A minibinder against a Vibrio GIY-YIG nuclease family protein

The target is a GIY-YIG nuclease family protein from Vibrio, possibly a single domain of it: MRFSDILDIFEREFKPLLGKFCHYNLSVQEAIDTQDDYIWHPGVYVWFHPKDGVLRVGRSLSNSRKRSLEHVGHNTGGLIKEYAQDSETRIFLFNVKDISDYHWVASLEIYFENELNPVLKAGRQG

The starting design is a minibinder of 63 residues: MTLKPLFKSLKKVFKKNGLDKLTFPDEDSGKSVTISAQRDEETGGPLFVITNDKNEKMAELRD

This is the structural model for those sequences.
Amino acid sequence: MRFSDILDIFEREFKPLLGKFCHYNLSVQEAIDTQDDYIWHPGVYVWFHPKDGVLRVGRSLSNSRKRSLEHVGHNTGGLIKEYAQDSETRIFLFNVKDISDYHWVASLEIYFENELNPVLKAGRQG
Amino acid sequence: MTLKPLFKSLKKVFKKNGLDKLTFPDEDSGKSVTISAQRDEETGGPLFVITNDKNEKMAELRD
């Protein structure tokens, strides 16, 4: 699976909502350093590695970039901490342009968790 | 609104967990989203209602 496949899945299924989202495809370092208008918005994050596929899907109703990176250095790090040291690891963000649209972030996370079949399953659904 | 693939995914999640309501919190902001499984009284079929932390209805999803 590639980022373009994930984009196709998103665009096919969330077609009425495409204009509400933007997306990023980042290395771990780019996720730390990137400055952009929407990078600090609510969104769904996807940890990805070319050898292992989609590793983890998660959400933030406030800041997807920040939340995705919390897995690197916090007490919830687990296997993500190891992948963060790999230069091939990618972080994809699917952020809403309007911060008031965060209810669609929760919806997208559910959809991606089911469709992308991440290696590390979400521990909580509610 | 109708988003058939999302609707299908919600049906799977709610059936798998045996629940009629799921809440997706965000402690950093105090925001949350709740998705509630209800019966559409007009069709008798499933309806998903999406509300925010202020209990405002943001969307309805139908088959």
């Amino acid at each position: 699976m590639r980022f373009s496949d994930i984009l196709d899945i998103f665009e096919r299924e969330f077609k009425p909502l495409l204009g509400k989202f933007c997306h990023y495809n980042l290395s771990v370092q780019e996720a730390i350093d990137t400055q952009d208008d929407y990078i600090w918005h609510p969104g769904v994050y996807v940890w990805f590695h070319p050898k292992d596929g989609v590793l983890r899907v998660g959400r933030s109703l406030s800041n997807s970039r920040k939340r995705s990176l919390e897995h690197v250095g916090h007490n919830t790090g687990g296997l993500i901490k190891e992948y963060a040291q790999d230069s091939e690891t990618r972080i994809f963000l699917f952020n809403v342009k309007d911060i008031s649209d965060y209810h669609w972030v929760a919806s997208l996370e559910i959809y991606f968790e089911n469709e992308l079949n991440p290696v590390l399953k979400a521990g909580r659904q509610g | 609104m109708t988003l058939k693939p999302l609707f299908k995914s919600l049906k799977k999640v709610f059936k798998k967990n045996g629940l009629d309501k799921l809440t997706f919190p965000d402690e950093d902001s105090g925001k949350s989203v709740t998705i509630s499984a209800q019966r559409d009284e007009e069709t008798g079929g499933p309806l998903f209602v999406i509300t925010n932390d202020k209990n405002e209805k943001m969307a309805e999803l139908r088959d």

The site centers on the target's helical stretch from Tyr102 to Asn114, rich in aromatic and aliphatic side chains. It also takes in a patch from Glu13 to Leu17, a strand and loop from Arg59 to Ser62, and the tail from Arg124 to Gly126. The binder meets it with its N-terminus, a helix and a sheet of four strands. All structures and effects on binding described here come from computation, and none has been checked by experiment. Each design is made from, and compared with, the best one so far, called the template.

D26Y replaces an aspartate in the binder's first strand that packs against the target's Leu61 and hydrogen-bonds to its Ser62. The design is predicted to bind worse, and it settles into no reliable pose. Its contacts cannot be interpreted, but a bulky ring may be a poor substitute for a small carboxylate beside this loop.

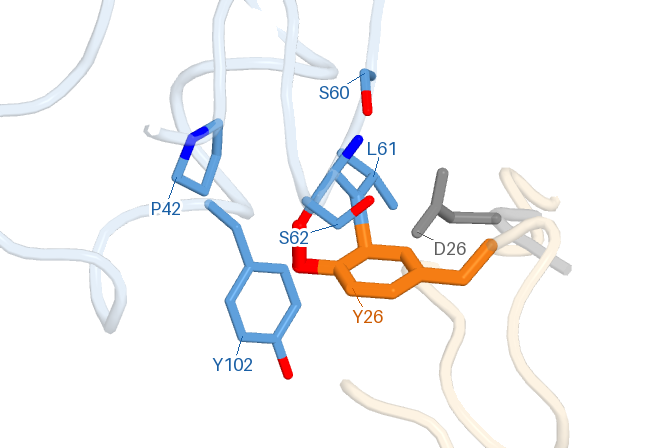
D26Y near the target's Ser60, Leu61, Ser62 and Tyr102, with the old side chain in gray, the new one in orange and target residues in blue. Each close-up shows one of several predicted models, with close polar atoms joined by dashes; the text goes by what most predictions agree on, which may be fewer bonds.

T23Q changes a threonine in the same strand that has no consistent contact with the target. Predicted binding is about the same. The longer glutamine only brushes the target's Gln125 and Gly126, probably too lightly to matter, and the starting design remains the template.

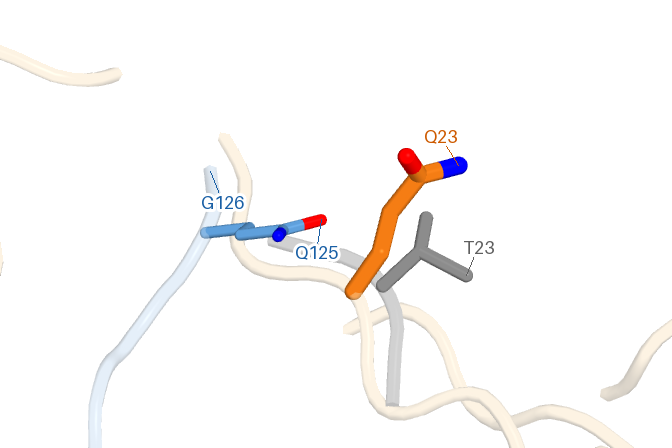
T23Q with the target's Gln125 and Gly126.

In the third strand, I50V shortens an isoleucine that grazes the target's His103, Trp104 and Ser107. The modelled interaction gets weaker. Valine rests against His103 but no longer reaches the other two, so the missing methyl group may have helped fill the space between sheet and target helix.

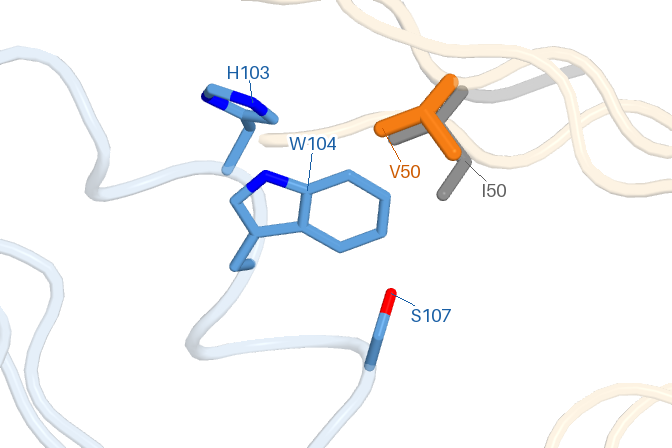
I50V with the target's His103, Trp104 and Ser107.

L6N puts a polar amide in place of a leucine in the binder's helix that lies against the target's Ser107. The design performs about as well as the template in silico and is not kept. Asn6 packs against the target's Phe14 and Tyr111 and hydrogen-bonds to the backbone of Ser107, while its own backbone bonds to Glu13. Nearby contacts also shift, and the new bonds may simply offset the cost of burying a polar group.

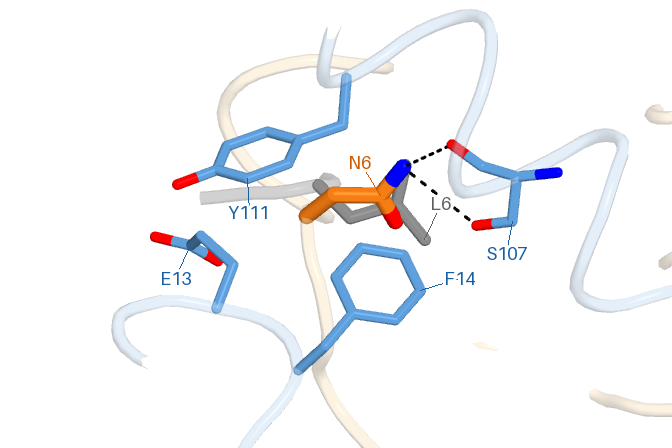
L6N with the target's Glu13, Phe14, Ser107 and Tyr111.

A59P alters an alanine in the fourth strand that touches the target's Trp104. The modelled interaction is essentially unchanged, and the template stands. Proline makes no steady contact with the target, but gains elsewhere may compensate: the binder's Phe24 reaches Gly126, its Ile50 packs against His103, and its Lys31 bonds to the backbone of the target's Leu61.

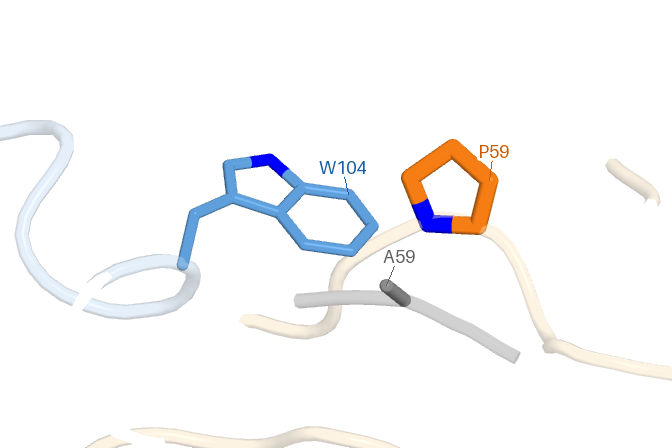
A59P with the target's Trp104.

V13K lengthens and charges a helix residue that only skims the target's Ile110 and Asn114. This design is predicted to bind far more tightly and becomes the template. Lys13 packs against Ile110 and hydrogen-bonds to the backbone of Gln125, while the binder's Leu3 leaves Trp104 for the target's Phe14 and Leu17, and its Leu6 also reaches Phe14. Lysine probably suits this spot because its hydrocarbon stem can cover a nonpolar side chain while its amino group reaches a backbone carbonyl beyond.

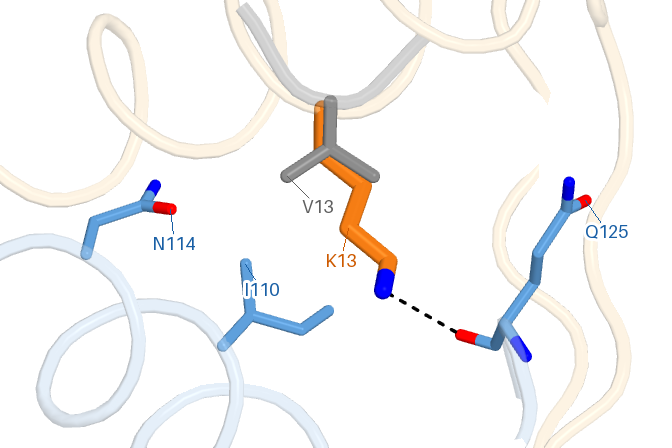
V13K with the target's Ile110, Asn114 and Gln125.

At the binder's N-terminus, M1E exchanges a methionine lying against the target's Trp104 for glutamate. The result is predicted to bind much worse. Glu1 finds no lasting partner, and the binder's Leu3 loses the target's Phe14 and Leu17. A carboxylate that favors water seems unable to hold this end of the chain on a hydrophobic patch.

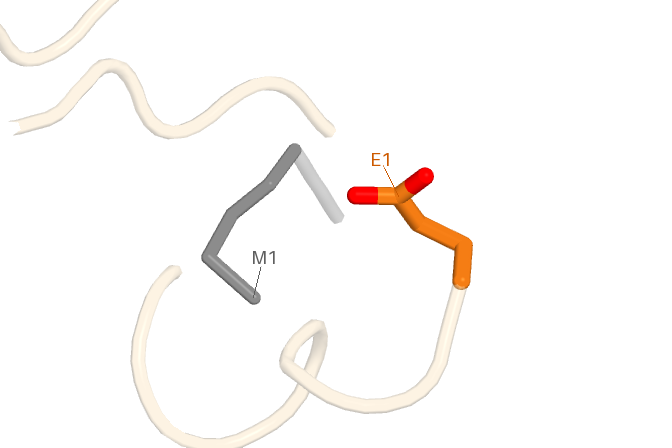
M1E, with the old binder laid onto the new pose and no target residue close enough to be drawn.

I50H returns to the isoleucine in light contact with the target's His103, Trp104 and Ser107. The design underperforms in silico. Histidine packs against His103 and hydrogen-bonds to Ser107, but amid other shifts the binder's Lys31 comes away from the target's Leu61, and its Asn52 from Tyr102. Together with the valine result, this suggests that isoleucine's size and shape help seat the sheet, even though it touches the target only lightly.

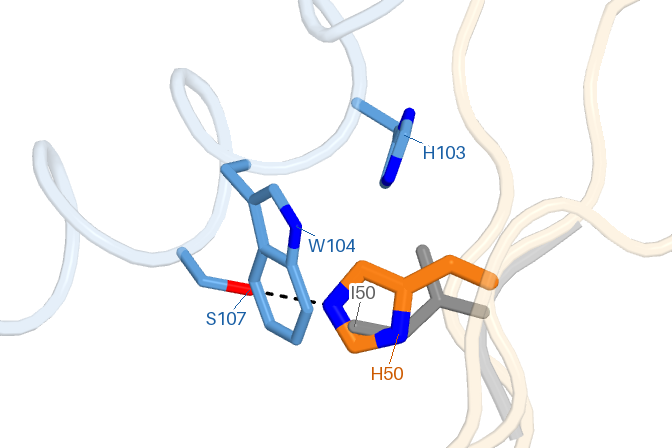
I50H with the target's His103, Trp104 and Ser107.

V33Y enlarges a valine in the second strand that nestles among the target's Leu61, Tyr102, His103 and Ala106. The modelled interaction gets much weaker. Tyrosine keeps all these neighbors and adds hydrogen bonds to the backbone of His103, Ala106 and Ser107. However, the binder's Asn52 and Asp53 both lose Tyr102, and its Lys31 loses the target's Leu61. The ring probably overfills a space suited to valine and pushes adjacent residues off their partners.

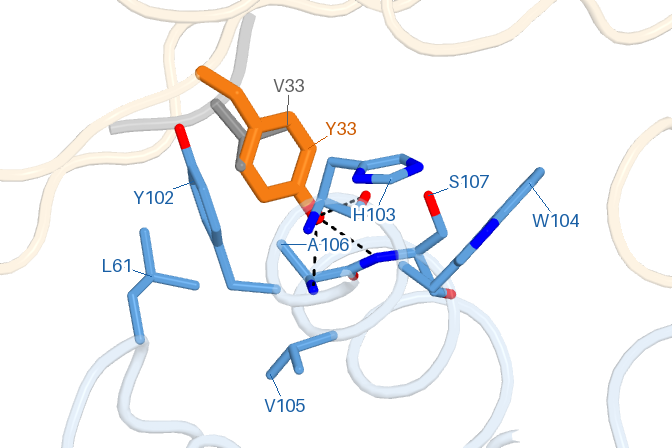
V33Y with the target's Leu61 and the stretch from Tyr102 to Ser107.

D53E adds a methylene to a binder loop aspartate that hydrogen-bonds to the target's Tyr102. The design is predicted to bind better, and it takes over as the template, carrying Lys13 with it. Glu53 keeps the bond to Tyr102, and the binder's Asp26 gains one to the backbone of Ser62. The extra reach may let the loop hold the tyrosine while the sheet settles more comfortably.

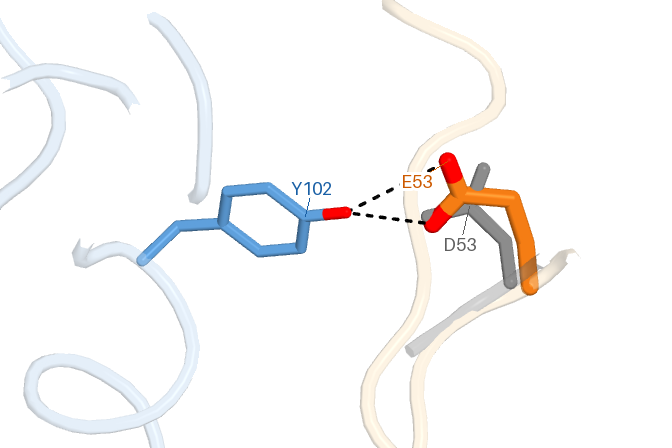
D53E with the target's Tyr102.

P25D replaces a proline in the first strand whose backbone hydrogen-bonds to the target's Arg59. Predicted binding is far weaker. That backbone bond survives, but the binder's Glu27 loses its salt bridge to Arg124. Proline's rigidity may be what aims the following loop at the target, a role that a more flexible aspartate would not fill, even with arginines nearby.

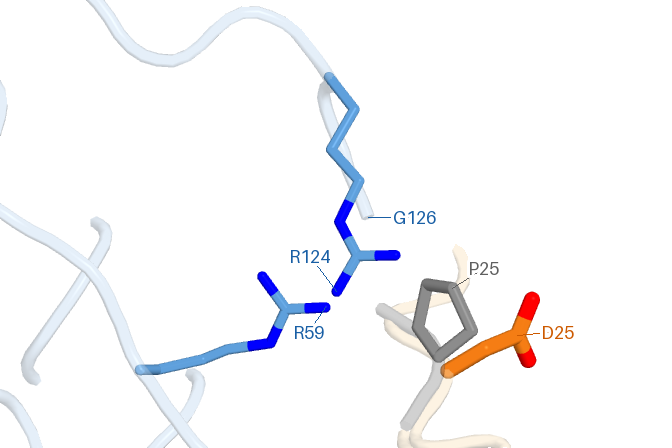
P25D with the target's Arg59, Arg124 and Gly126.

In that loop, D28H changes an aspartate that sits close to the like charge of the target's Glu70. The design is predicted to bind more weakly. Histidine makes only glancing contact with Glu70, and in the binder's helix Lys12 stops packing against Asn114, while Lys13 and Asn17 lose their hydrogen bonds to Gln125. Any relief of repulsion seems to be outweighed by these distant losses, whose cause is unclear.

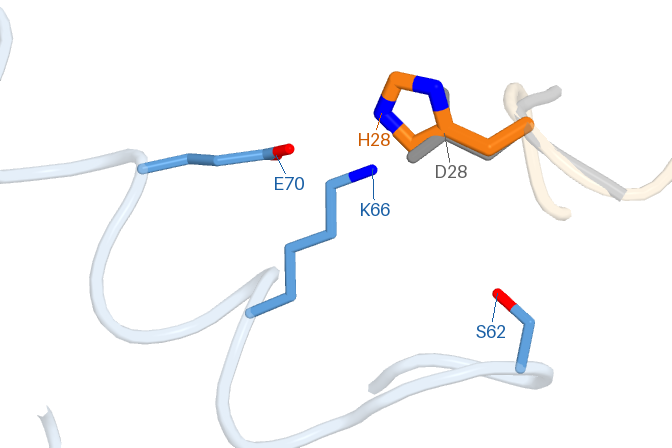
D28H with the target's Ser62, Lys66 and Glu70.

S9A removes the hydroxyl from a helix serine that rests against the target's Tyr111. It underperforms the template in silico. Alanine touches both Tyr111 and Asn114, but the binder's Leu3 and Leu6 lose the target's Phe14, and its Lys12 no longer packs against Asn114. The helix may have shifted enough to give up more than it gains.

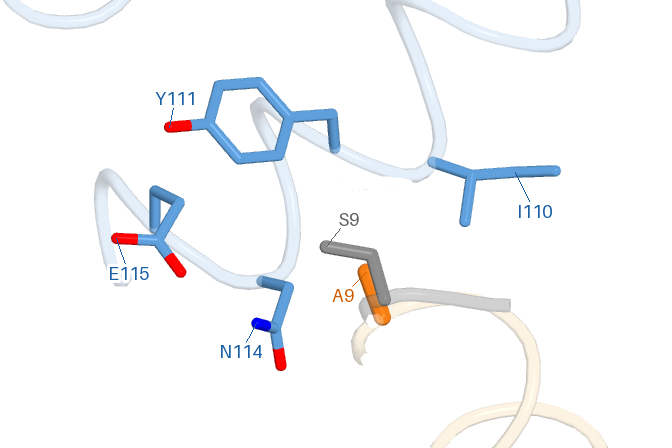
S9A with the target's Ile110, Tyr111, Asn114 and Glu115.

F7Y adds a hydroxyl to a helix phenylalanine that has no regular contact with the target. The design is predicted to bind much more weakly. Tyr7 also stays clear of the target, yet the binder's Lys12 loses both its packing and its hydrogen bond with Asn114. The effect is presumably indirect, perhaps through the way the helix packs within the binder.

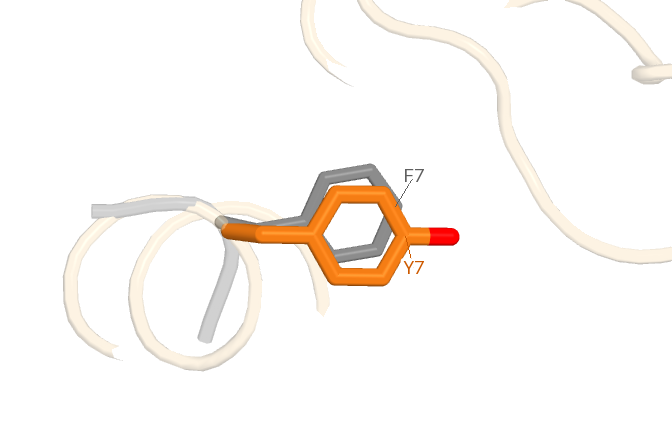
F7Y, with no target residue close enough to be drawn.

A59G strips the methyl group from the binder alanine that touches the target's Trp104. The modelled interaction weakens. Glycine has no steady target contact, although the neighboring Met58 picks up the target's Tyr102. Proline also lost Trp104 without a predicted penalty, so that loss alone is an unlikely explanation. Glycine's flexibility may loosen the strand.

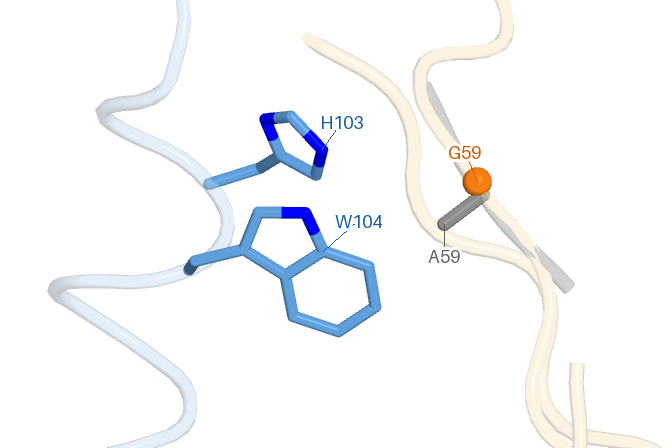
A59G with the target's His103 and Trp104.

S29R puts a long, positive side chain in place of a binder loop serine that brushes the target's Ser62. This design is predicted to bind worse. Arg29 finds no stable partner, and the loop's contacts rearrange. The binder's Glu27 trades its salt bridge with Arg124 for contacts with Ser60 and Arg67, while Asp26 loses its bonds to Ser60 and the backbone of Ser62. Disturbing this network is the likely cost.

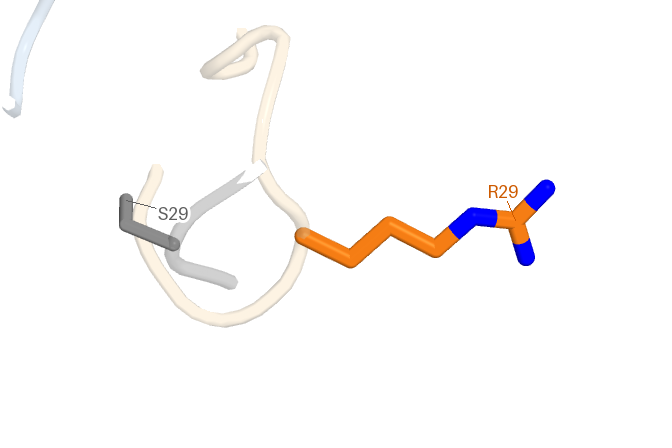
S29R, with the old binder laid onto the new pose and no target residue close enough to be drawn.

M58T shortens a methionine in the fourth strand that packs against the target's His103. The design falls far short of the template in silico. Threonine still touches His103 and no change appears elsewhere, so the contacts do not explain the result. A short, branched, polar side chain may simply cover the ring less well.

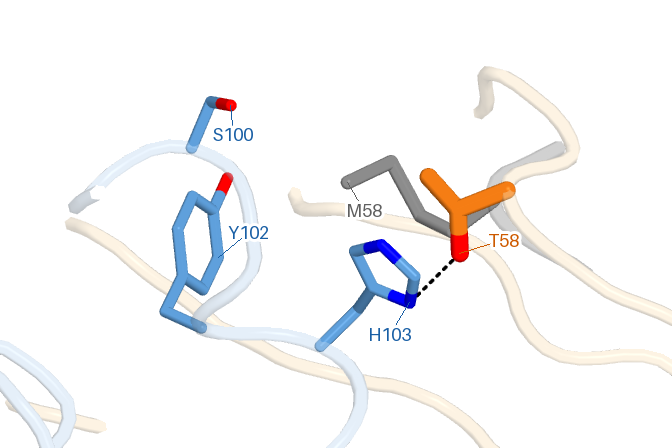
M58T with the target's Ser100, Tyr102 and His103.

D26R reverses the charge of the binder's Asp26, which in the current template hydrogen-bonds to the target's Ser60 and Ser62 and to the backbone of Leu61 and Ser62, and packs against Leu61. The modelled interaction becomes far weaker. Arginine keeps the contacts with Leu61 but loses both serines, and the bond from the binder's Pro25 to Arg59 and the salt bridge from its Glu27 to Arg124 also disappear. As the tyrosine result hinted, this loop appears to need a compact hydrogen-bond acceptor.

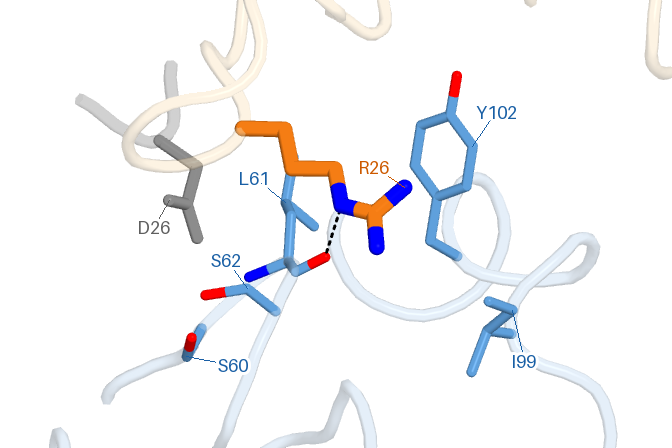
D26R with the target's Ser60, Leu61, Ser62, Ile99 and Tyr102.

The best design overall is V13K/D53E, which has a confidently modelled interface and is predicted to bind far better than the starting design: MTLKPLFKSLKKKFKKNGLDKLTFPDEDSGKSVTISAQRDEETGGPLFVITNEKNEKMAELRD

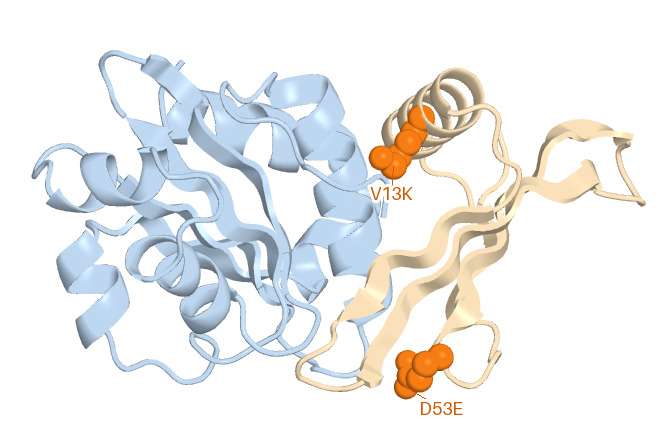
The final complex, with the target in pale blue, the binder in pale orange and the side chains that differ from the start as orange spheres.

On this target, the predictions favor well-fitted nonpolar packing bordered by polar side chains of the right reach. On the helix side, they favor methionine at binder position 1 against the target's Trp104, a small serine at 9, and lysine at 13 to span Ile110 and the backbone of Gln125. In the sheet, they favor valine at 33, isoleucine at 50 and methionine at 58 around the target's His103, with glutamate at 53 to reach Tyr102. Along the target's stretch from Arg59 to Ser62, they favor proline at 25 and aspartate at 26, in an arrangement that keeps the binder's Glu27 paired with Arg124. The binder's Leu3, Leu10 and Phe24 also pack in the modelled interface, though they were never varied, and positions 6 and 23 each tolerate the polar replacement tried.

The predictions argue against a negative charge at binder position 1, large side chains at 26, 29 and 33, glycine at 59, and even an added hydroxyl on Phe7, which lies off the interface. Adding a hydrogen bond or removing a like charge, as at 50, 33 and 28, is not enough in these models when established contacts elsewhere are lost along the way.